Mutations in a nanobody designed against a Cytophagales peroxiredoxin family protein

Target, the peroxiredoxin family protein: MLADKRKITIHRRGQANVDGQTIQLSELKGKYTLIEFWASWCGPCRAFNPELVELYNDQGFEILGVSLDSNKEKWEKAIEKDGLTWPNVSDLKGDNNEAAMIYGVRDIPDNFLIDENGIIIDRFIRGEKLQMRLKQLFNEKDGL

Starting nanobody: EVQLVESGGGLVQAGGSLRLSCVASGITLSNDLMAWYRQPPGNERDWVATIYKDRILIADSVKGRFTVSRDNAKNTLYLQMNSLEPEDTATYYCWDITNNIWGQGTLVTVSS

The two are predicted to dock like this:
Amino acid sequence: MLADKRKITIHRRGQANVDGQTIQLSELKGKYTLIEFWASWCGPCRAFNPELVELYNDQGFEILGVSLDSNKEKWEKAIEKDGLTWPNVSDLKGDNNEAAMIYGVRDIPDNFLIDENGIIIDRFIRGEKLQMRLKQLFNEKDGL
Amino acid sequence: EVQLVESGGGLVQAGGSLRLSCVASGITLSNDLMAWYRQPPGNERDWVATIYKDRILIADSVKGRFTVSRDNAKNTLYLQMNSLEPEDTATYYCWDITNNIWGQGTLVTVSS
Repeated sequence: MLADKRKITIHRRGQANVDGQTIQLSELKGKYTLIEFWASWCGPCRAFNPELVELYNDQGFEILGVSLDSNKEKWEKAIEKDGLTWPNVSDLKGDNNEAAMIYGVRDIPDNFLIDENGIIIDRFIRGEKLQMRLKQLFNEKDGL
Repeated sequence: EVQLVESGGGLVQAGGSLRLSCVASGITLSNDLMAWYRQPPGNERDWVATIYKDRILIADSVKGRFTVSRDNAKNTLYLQMNSLEPEDTATYYCWDITNNIWGQGTLVTVSS
């Protein structure tokens, strides 16, 4: 799949966090945001989460977790157990999560890296590739 | 060309064992987030097992019966399946999640 340059426009539909508060992408004001599609039942997502927490703490980017859970209690427990301190939302519709459907997310984990204008600049990026990409992006912006 | 090729599937009696292999070419698997999924006939794909660096997760439905391992020298991911049951019948896929590459699958049929 080729790099996707679409603008993400999910703020009209927003999804709720575990406290029932609707969060829209426009409320995240960082230079770069990673939209991370995951679920408590997704083994590979859970295996990667500790490294994502490390990257989040070391780098100045934002994360919005979008969960494909259908069980709120399992979702909440996974957030707590994995130490996910970034905003996390779900419509609790499982595989029918509306954001996942809009952006063509069929298998998780999946993600989109977006810039401050909501433009997708990378897709399906994690691990060392994500770390290097973020360092490059912040150096380019800061050096201007 | 980058690809993952699964092998080792076939027909096996209930209670038997199989070892599936997923051989990578064009990439190196060494620290990749890798998973095994299976798709039973007429059903959605289900997660089976994951390996990421030294972390291993196994789905509850196969815990104690299946194990996953990686041989970096052979650039190969393995799924060892023991005590097979007819409900384990599925096409088994490996997924290199780090590079977002799926294999084409290998069919496992467990007869009663």

The site comprised the target's helix residues G43, P44, A47, F48, E51 and K129 and its loop residues W41, C42, D107, I108, P109, F124 and R126. Numbering runs sequentially along each chain and follows no antibody scheme. All structures and binding effects here were computed, not measured. Each variant was compared with the parent sequence, the best design up to that point.

Variant 1. K to N at position 53 (CDR2) with I to W at position 97 (CDR3) was predicted to be damaging, and the starting sequence stayed. Binder K53 had formed a salt bridge with target E51, while binder I97 lay against target P44, P109 and F124. No reliable pose emerged. Lost charge or added bulk could have been responsible.

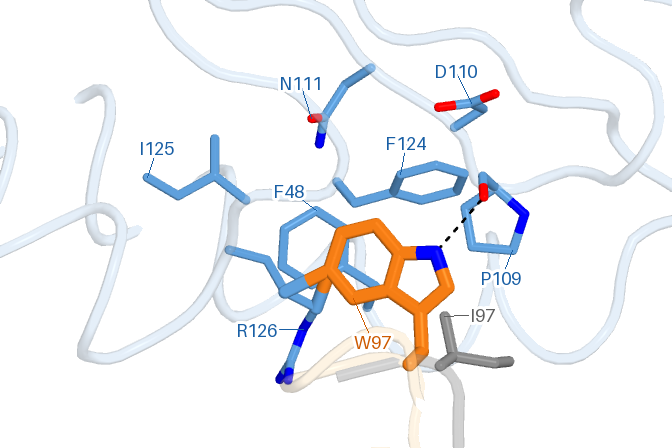
I to W at position 97 near target F48, P109 and F124, with the old side chain gray, the new one orange and target residues blue. Here and below, any dashes link polar atoms that lie close in one sampled model; the text counts only contacts that most of the models share.

Variant 2. D to N at position 32 (CDR1) with L to Y at position 57 (CDR2) gave a predicted gain and became the parent sequence. Position 32 made no lasting contact either way, and tyrosine covered target G43, R46 and A47 as leucine had. Elsewhere, binder L33 reached target F48 and framework Y37 hydrogen-bonded to the backbone of target I108, suggesting a better overall fit.

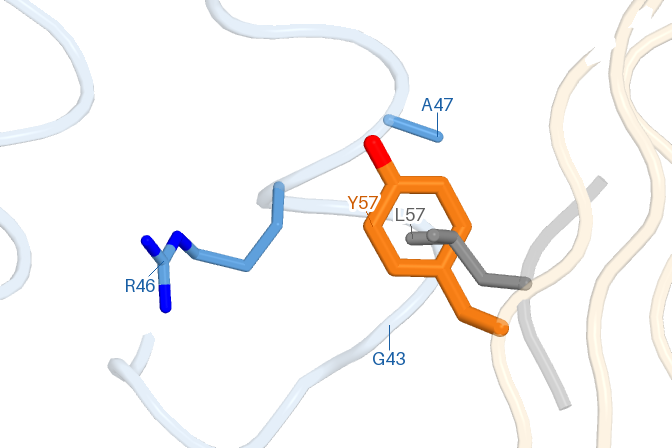
L to Y at position 57 beside target G43, R46 and A47.

Variant 3. With Y to M at position 52 (CDR2) and W to V at position 95 (CDR3), predicted binding was much weaker, and both were discarded. Binder Y52 had touched target A47 and F48 and hydrogen-bonded to target E51. Binder W95 had spanned target D107, I108, P109 and F124. Removing both aromatic side chains probably cost too much contact, and the complex could not be modelled with confidence.

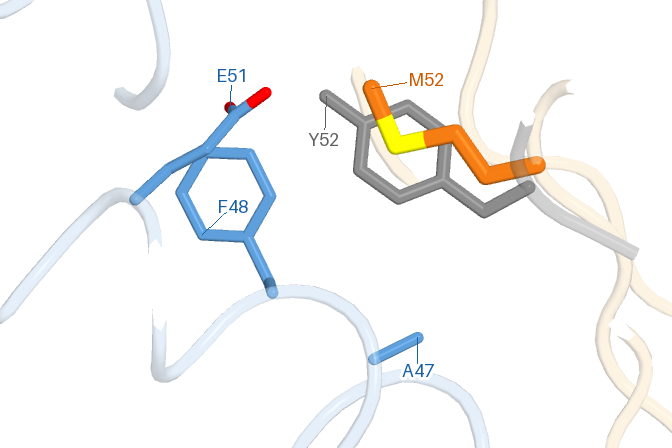
Y to M at position 52, overlaid on the earlier design's pose, with target A47, F48 and E51.

Variant 4. I to M at position 97 with N to D at position 100 (CDR3) caused a large predicted loss and was dropped. The pose became uncertain. Flexible methionine may have fitted target P44, P109 and F124 less well, or a charge at position 100 may have been unwelcome against the ring of target F124.

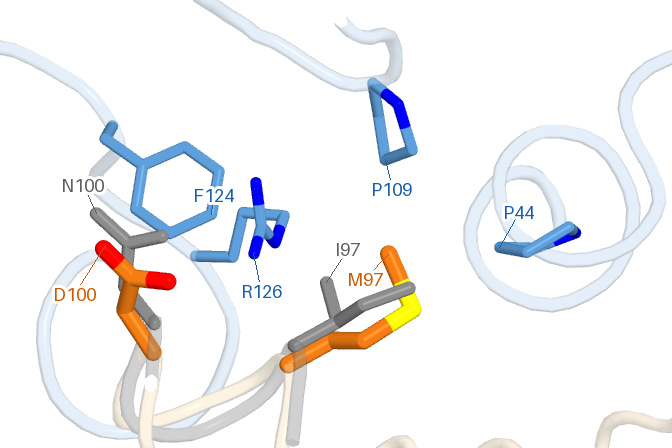
I to M at position 97 and N to D at position 100 near target P44, P109 and F124.

Variant 5. I to V at position 97 was predicted to be advantageous and was carried forward. Valine kept target P44 and P109 and exchanged target F124 for F48. Binder L33 gained target A47, although binder Y52 lost target F48 and binder W95 lost target D107. The shorter branched side chain may have let these nonpolar surfaces settle together.

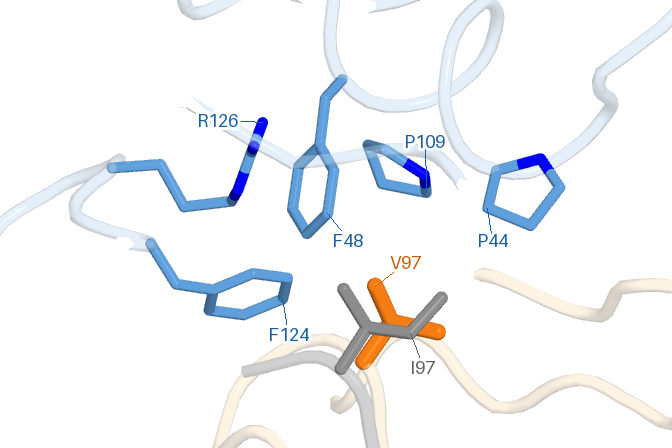
I to V at position 97 among target P44, F48, P109 and F124.

Variant 6. R to F at position 55 (CDR2) with V to A at position 97 was expected to hurt greatly, so the parent sequence stood. Binder R55 had only grazed target A47 and P50, whereas binder V97 rested on target P44, F48 and P109. No dependable pose was found. Alanine may have been too small, though its effect was not isolated.

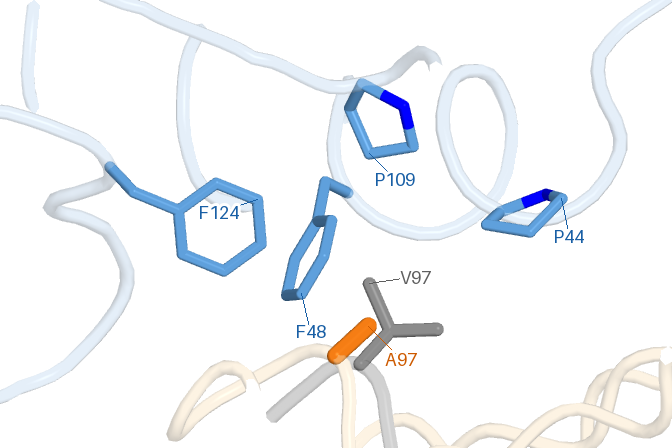
V to A at position 97 with target P44, F48 and P109.

Variant 7. T to V at position 50 (CDR2) with N to F at position 100 was predicted to bind far more weakly and was set aside. Valine held target P44 but lost target G43, and phenylalanine still met target F124. The pose shifted, separating binder W47 from target W41, binder Y52 from its packing on target E51, and binder Y57 from target G43.

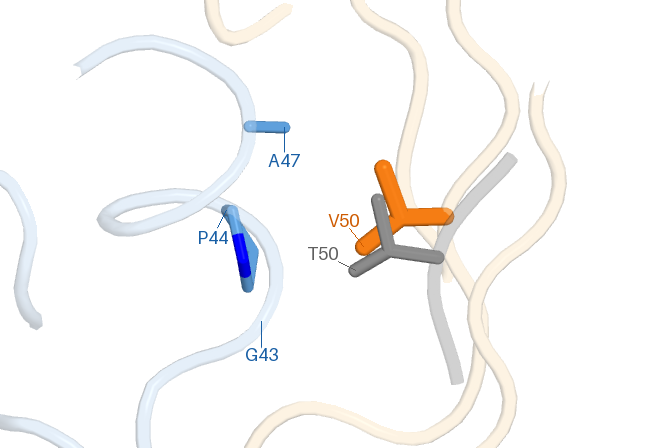
T to V at position 50 beside target G43, P44 and A47.

Variant 8. R to W at position 55 gave weaker predicted binding and was not kept. Arginine's light contact with target A47 and P50 gave way to no consistent contact, and binder Y57 lost target G43. The large ring apparently found nothing to rest on at this edge.

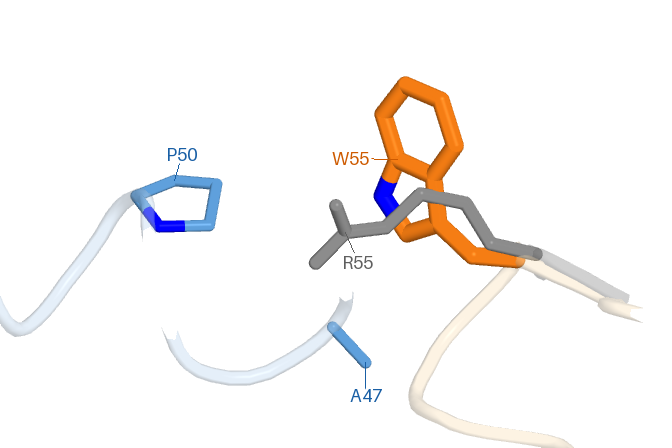
R to W at position 55 near target A47 and P50.

Variant 9. L to V at position 33 (CDR1) with Y to E at position 57 was expected to help, and both entered the parent sequence. Valine retained target P44, A47 and F48, while glutamate gave up tyrosine's contact with target G43 and A47. Binder Y52 stopped packing against target E51, and the salt bridge from binder K53 disappeared. These contacts did not explain the gain.

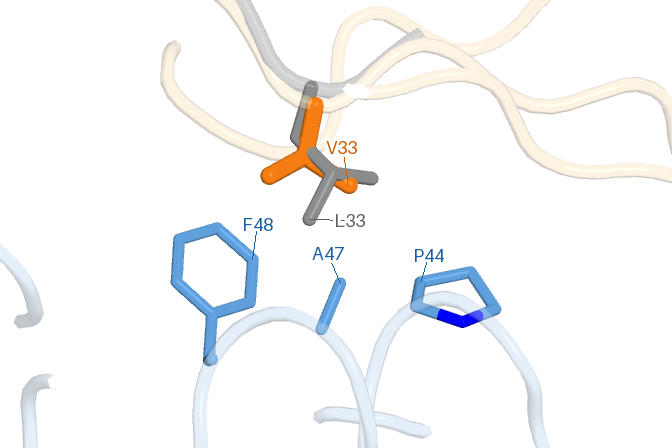
L to V at position 33 with target P44, A47 and F48.

Variant 10. V to M at position 33 with V to N at position 97 was predicted to be severely damaging, and both valines stayed. Together they had covered target P44, A47, F48 and P109. The variant had no trustworthy pose, perhaps because a longer side chain or a polar amide suited that nonpolar patch poorly.

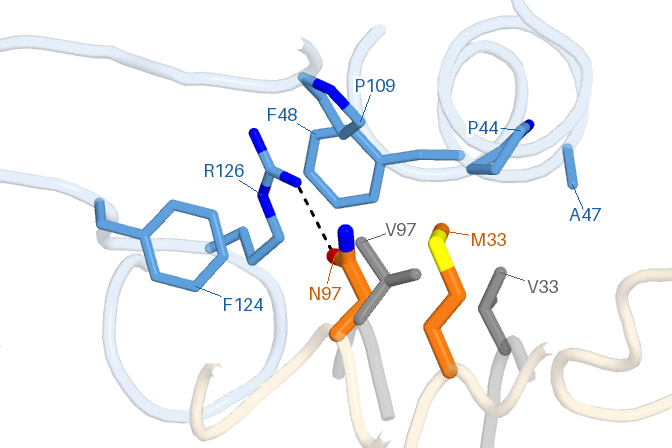
V to N at position 97 and V to M at position 33 around target P44, A47, F48 and P109.

Variant 11. T to L at position 98 (CDR3) with N to D at position 100 produced a large predicted loss and was discarded. Binder T98 had brushed target F48, and binder N100 had lain on target F124. The new pose was unreliable. This echoed variant 4, but aspartate again came with another mutation.

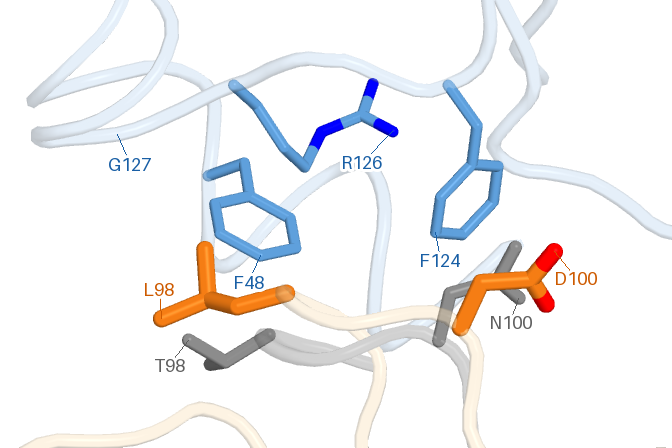
T to L at position 98 and N to D at position 100 near target F48, F124 and R126.

Variant 12. With T to V at position 50 and I to T at position 56 (CDR2), predicted binding was stronger, making this the parent sequence. Valine kept target G43 and P44, and position 56 still had no stable contact. Framework W47 gained contact with target C42 and a hydrogen bond to the backbone of target W41, while binder V33 and V97 lost target P44. Valine's success here suggested that phenylalanine was the likelier problem in variant 7.

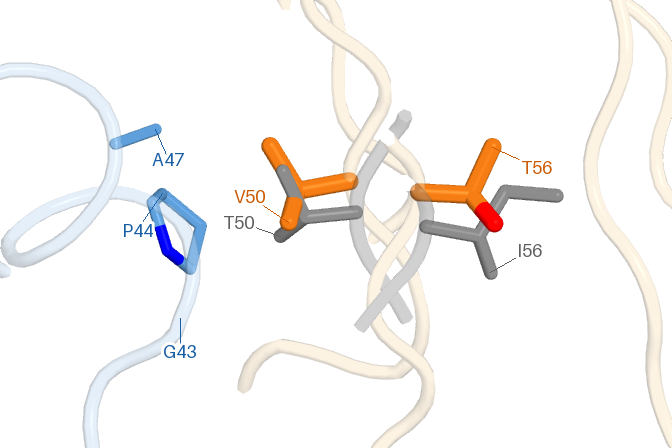
T to V at position 50 and I to T at position 56, with target G43, P44 and A47.

Variant 13. V to W at position 97 with N to I at position 100 was predicted to bind much more weakly, and neither was retained. The original residues had met target F48, P109 and F124. As in variant 1, the sequence with tryptophan at position 97 gave no credible pose, possibly through crowding.

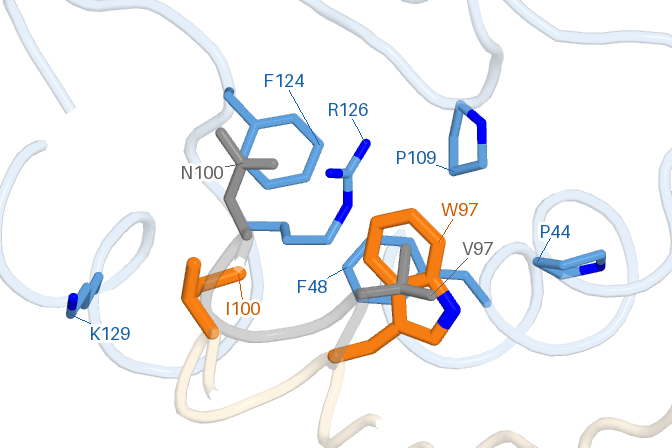
V to W at position 97 and N to I at position 100 near target F48, P109 and F124.

Variant 14. A to G at position 35 (CDR1) with T to L at position 98 was expected to hurt badly and was dropped. Glycine lost alanine's faint contact with target P44, but leucine met target F48 and R126 more fully, and binder V97 regained target P44. The contacts left the loss unexplained, although glycine may have loosened the fold.

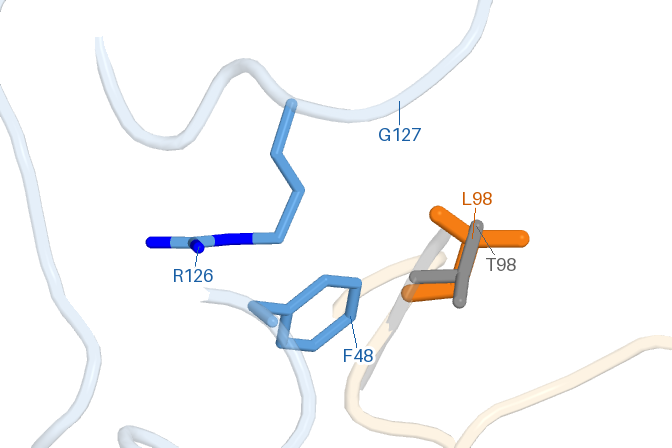
T to L at position 98 beside target F48 and R126.

Variant 15. V to W at position 33 gave far weaker predicted binding, leaving the parent sequence unchanged. Tryptophan still touched target A47 and F48, but binder W47 lost its packing on target W41 and binder V50 lost target G43. The bulky ring probably pushed the surfaces apart.

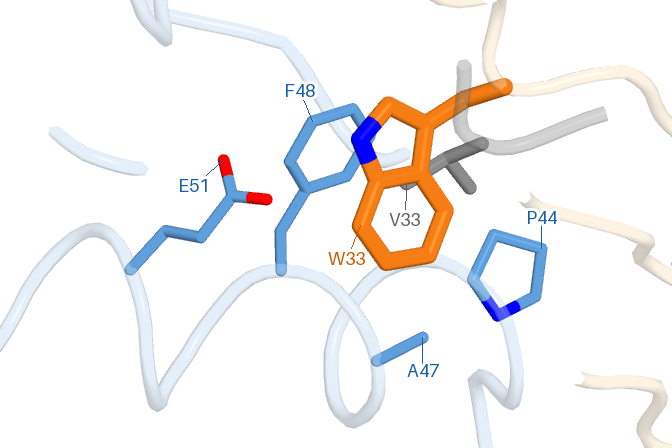
V to W at position 33 with target P44, A47, F48 and E51.

Variant 16. N to L at position 100 was predicted to be highly damaging and was not adopted. Asparagine had rested on target F124, and leucine yielded no convincing pose. Since aspartate, phenylalanine and isoleucine had also appeared only in heavy predicted losses, the neutral amide may have supported the shape of CDR3.

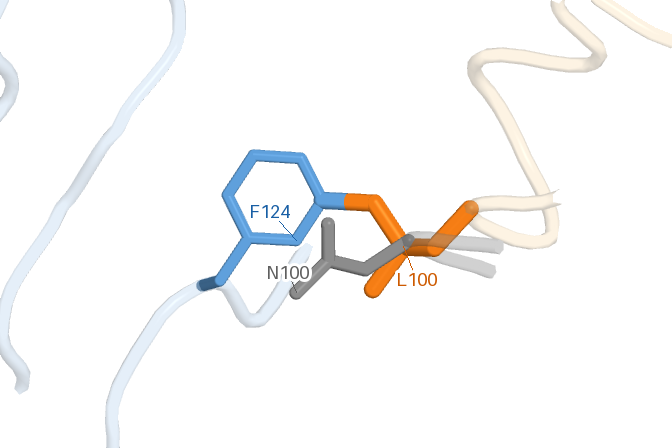
N to L at position 100 beside target F124.

Variant 12 was the best design overall, with a confidently modelled interface and much stronger predicted binding than the start. It carried the new residues N32, V33, V50, T56, E57 and V97.

Final nanobody: EVQLVESGGGLVQAGGSLRLSCVASGITLSNNVMAWYRQPPGNERDWVAVIYKDRTEIADSVKGRFTVSRDNAKNTLYLQMNSLEPEDTATYYCWDVTNNIWGQGTLVTVSS

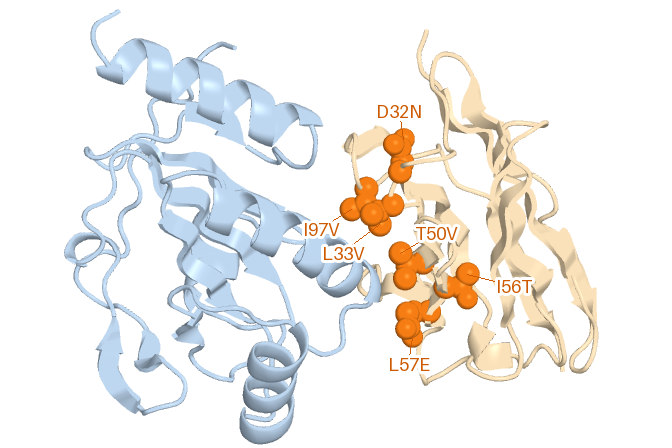
The final complex, with the target pale blue, the binder pale orange and side chains that differ from the start as orange spheres.

The predictions favored compact, branched, nonpolar side chains at the center of the interface: binder V33 on target A47 and F48, V50 on target G43 and P44, and V97 on target F48 and P109. Of these valines, only the one at position 97 was introduced alone.

Aromatic residues surrounded them. Binder W47 covered target W41 through P44, and binder Y37 met target P44, with backbone hydrogen bonds to target W41 and I108 respectively. Binder Y52 hydrogen-bonded to target E51, and binder W95 lay on target I108, P109 and F124. Framework R45 formed a salt bridge with target D107, which framework W102 also touched.

The predictions also favored keeping asparagine at position 100 and avoiding tryptophan at positions 33 and 55. On evidence from paired mutations only, they argued against replacing binder Y52 and W95 together, against leucine at position 98, and against bulky, flexible, very small or polar residues at position 97.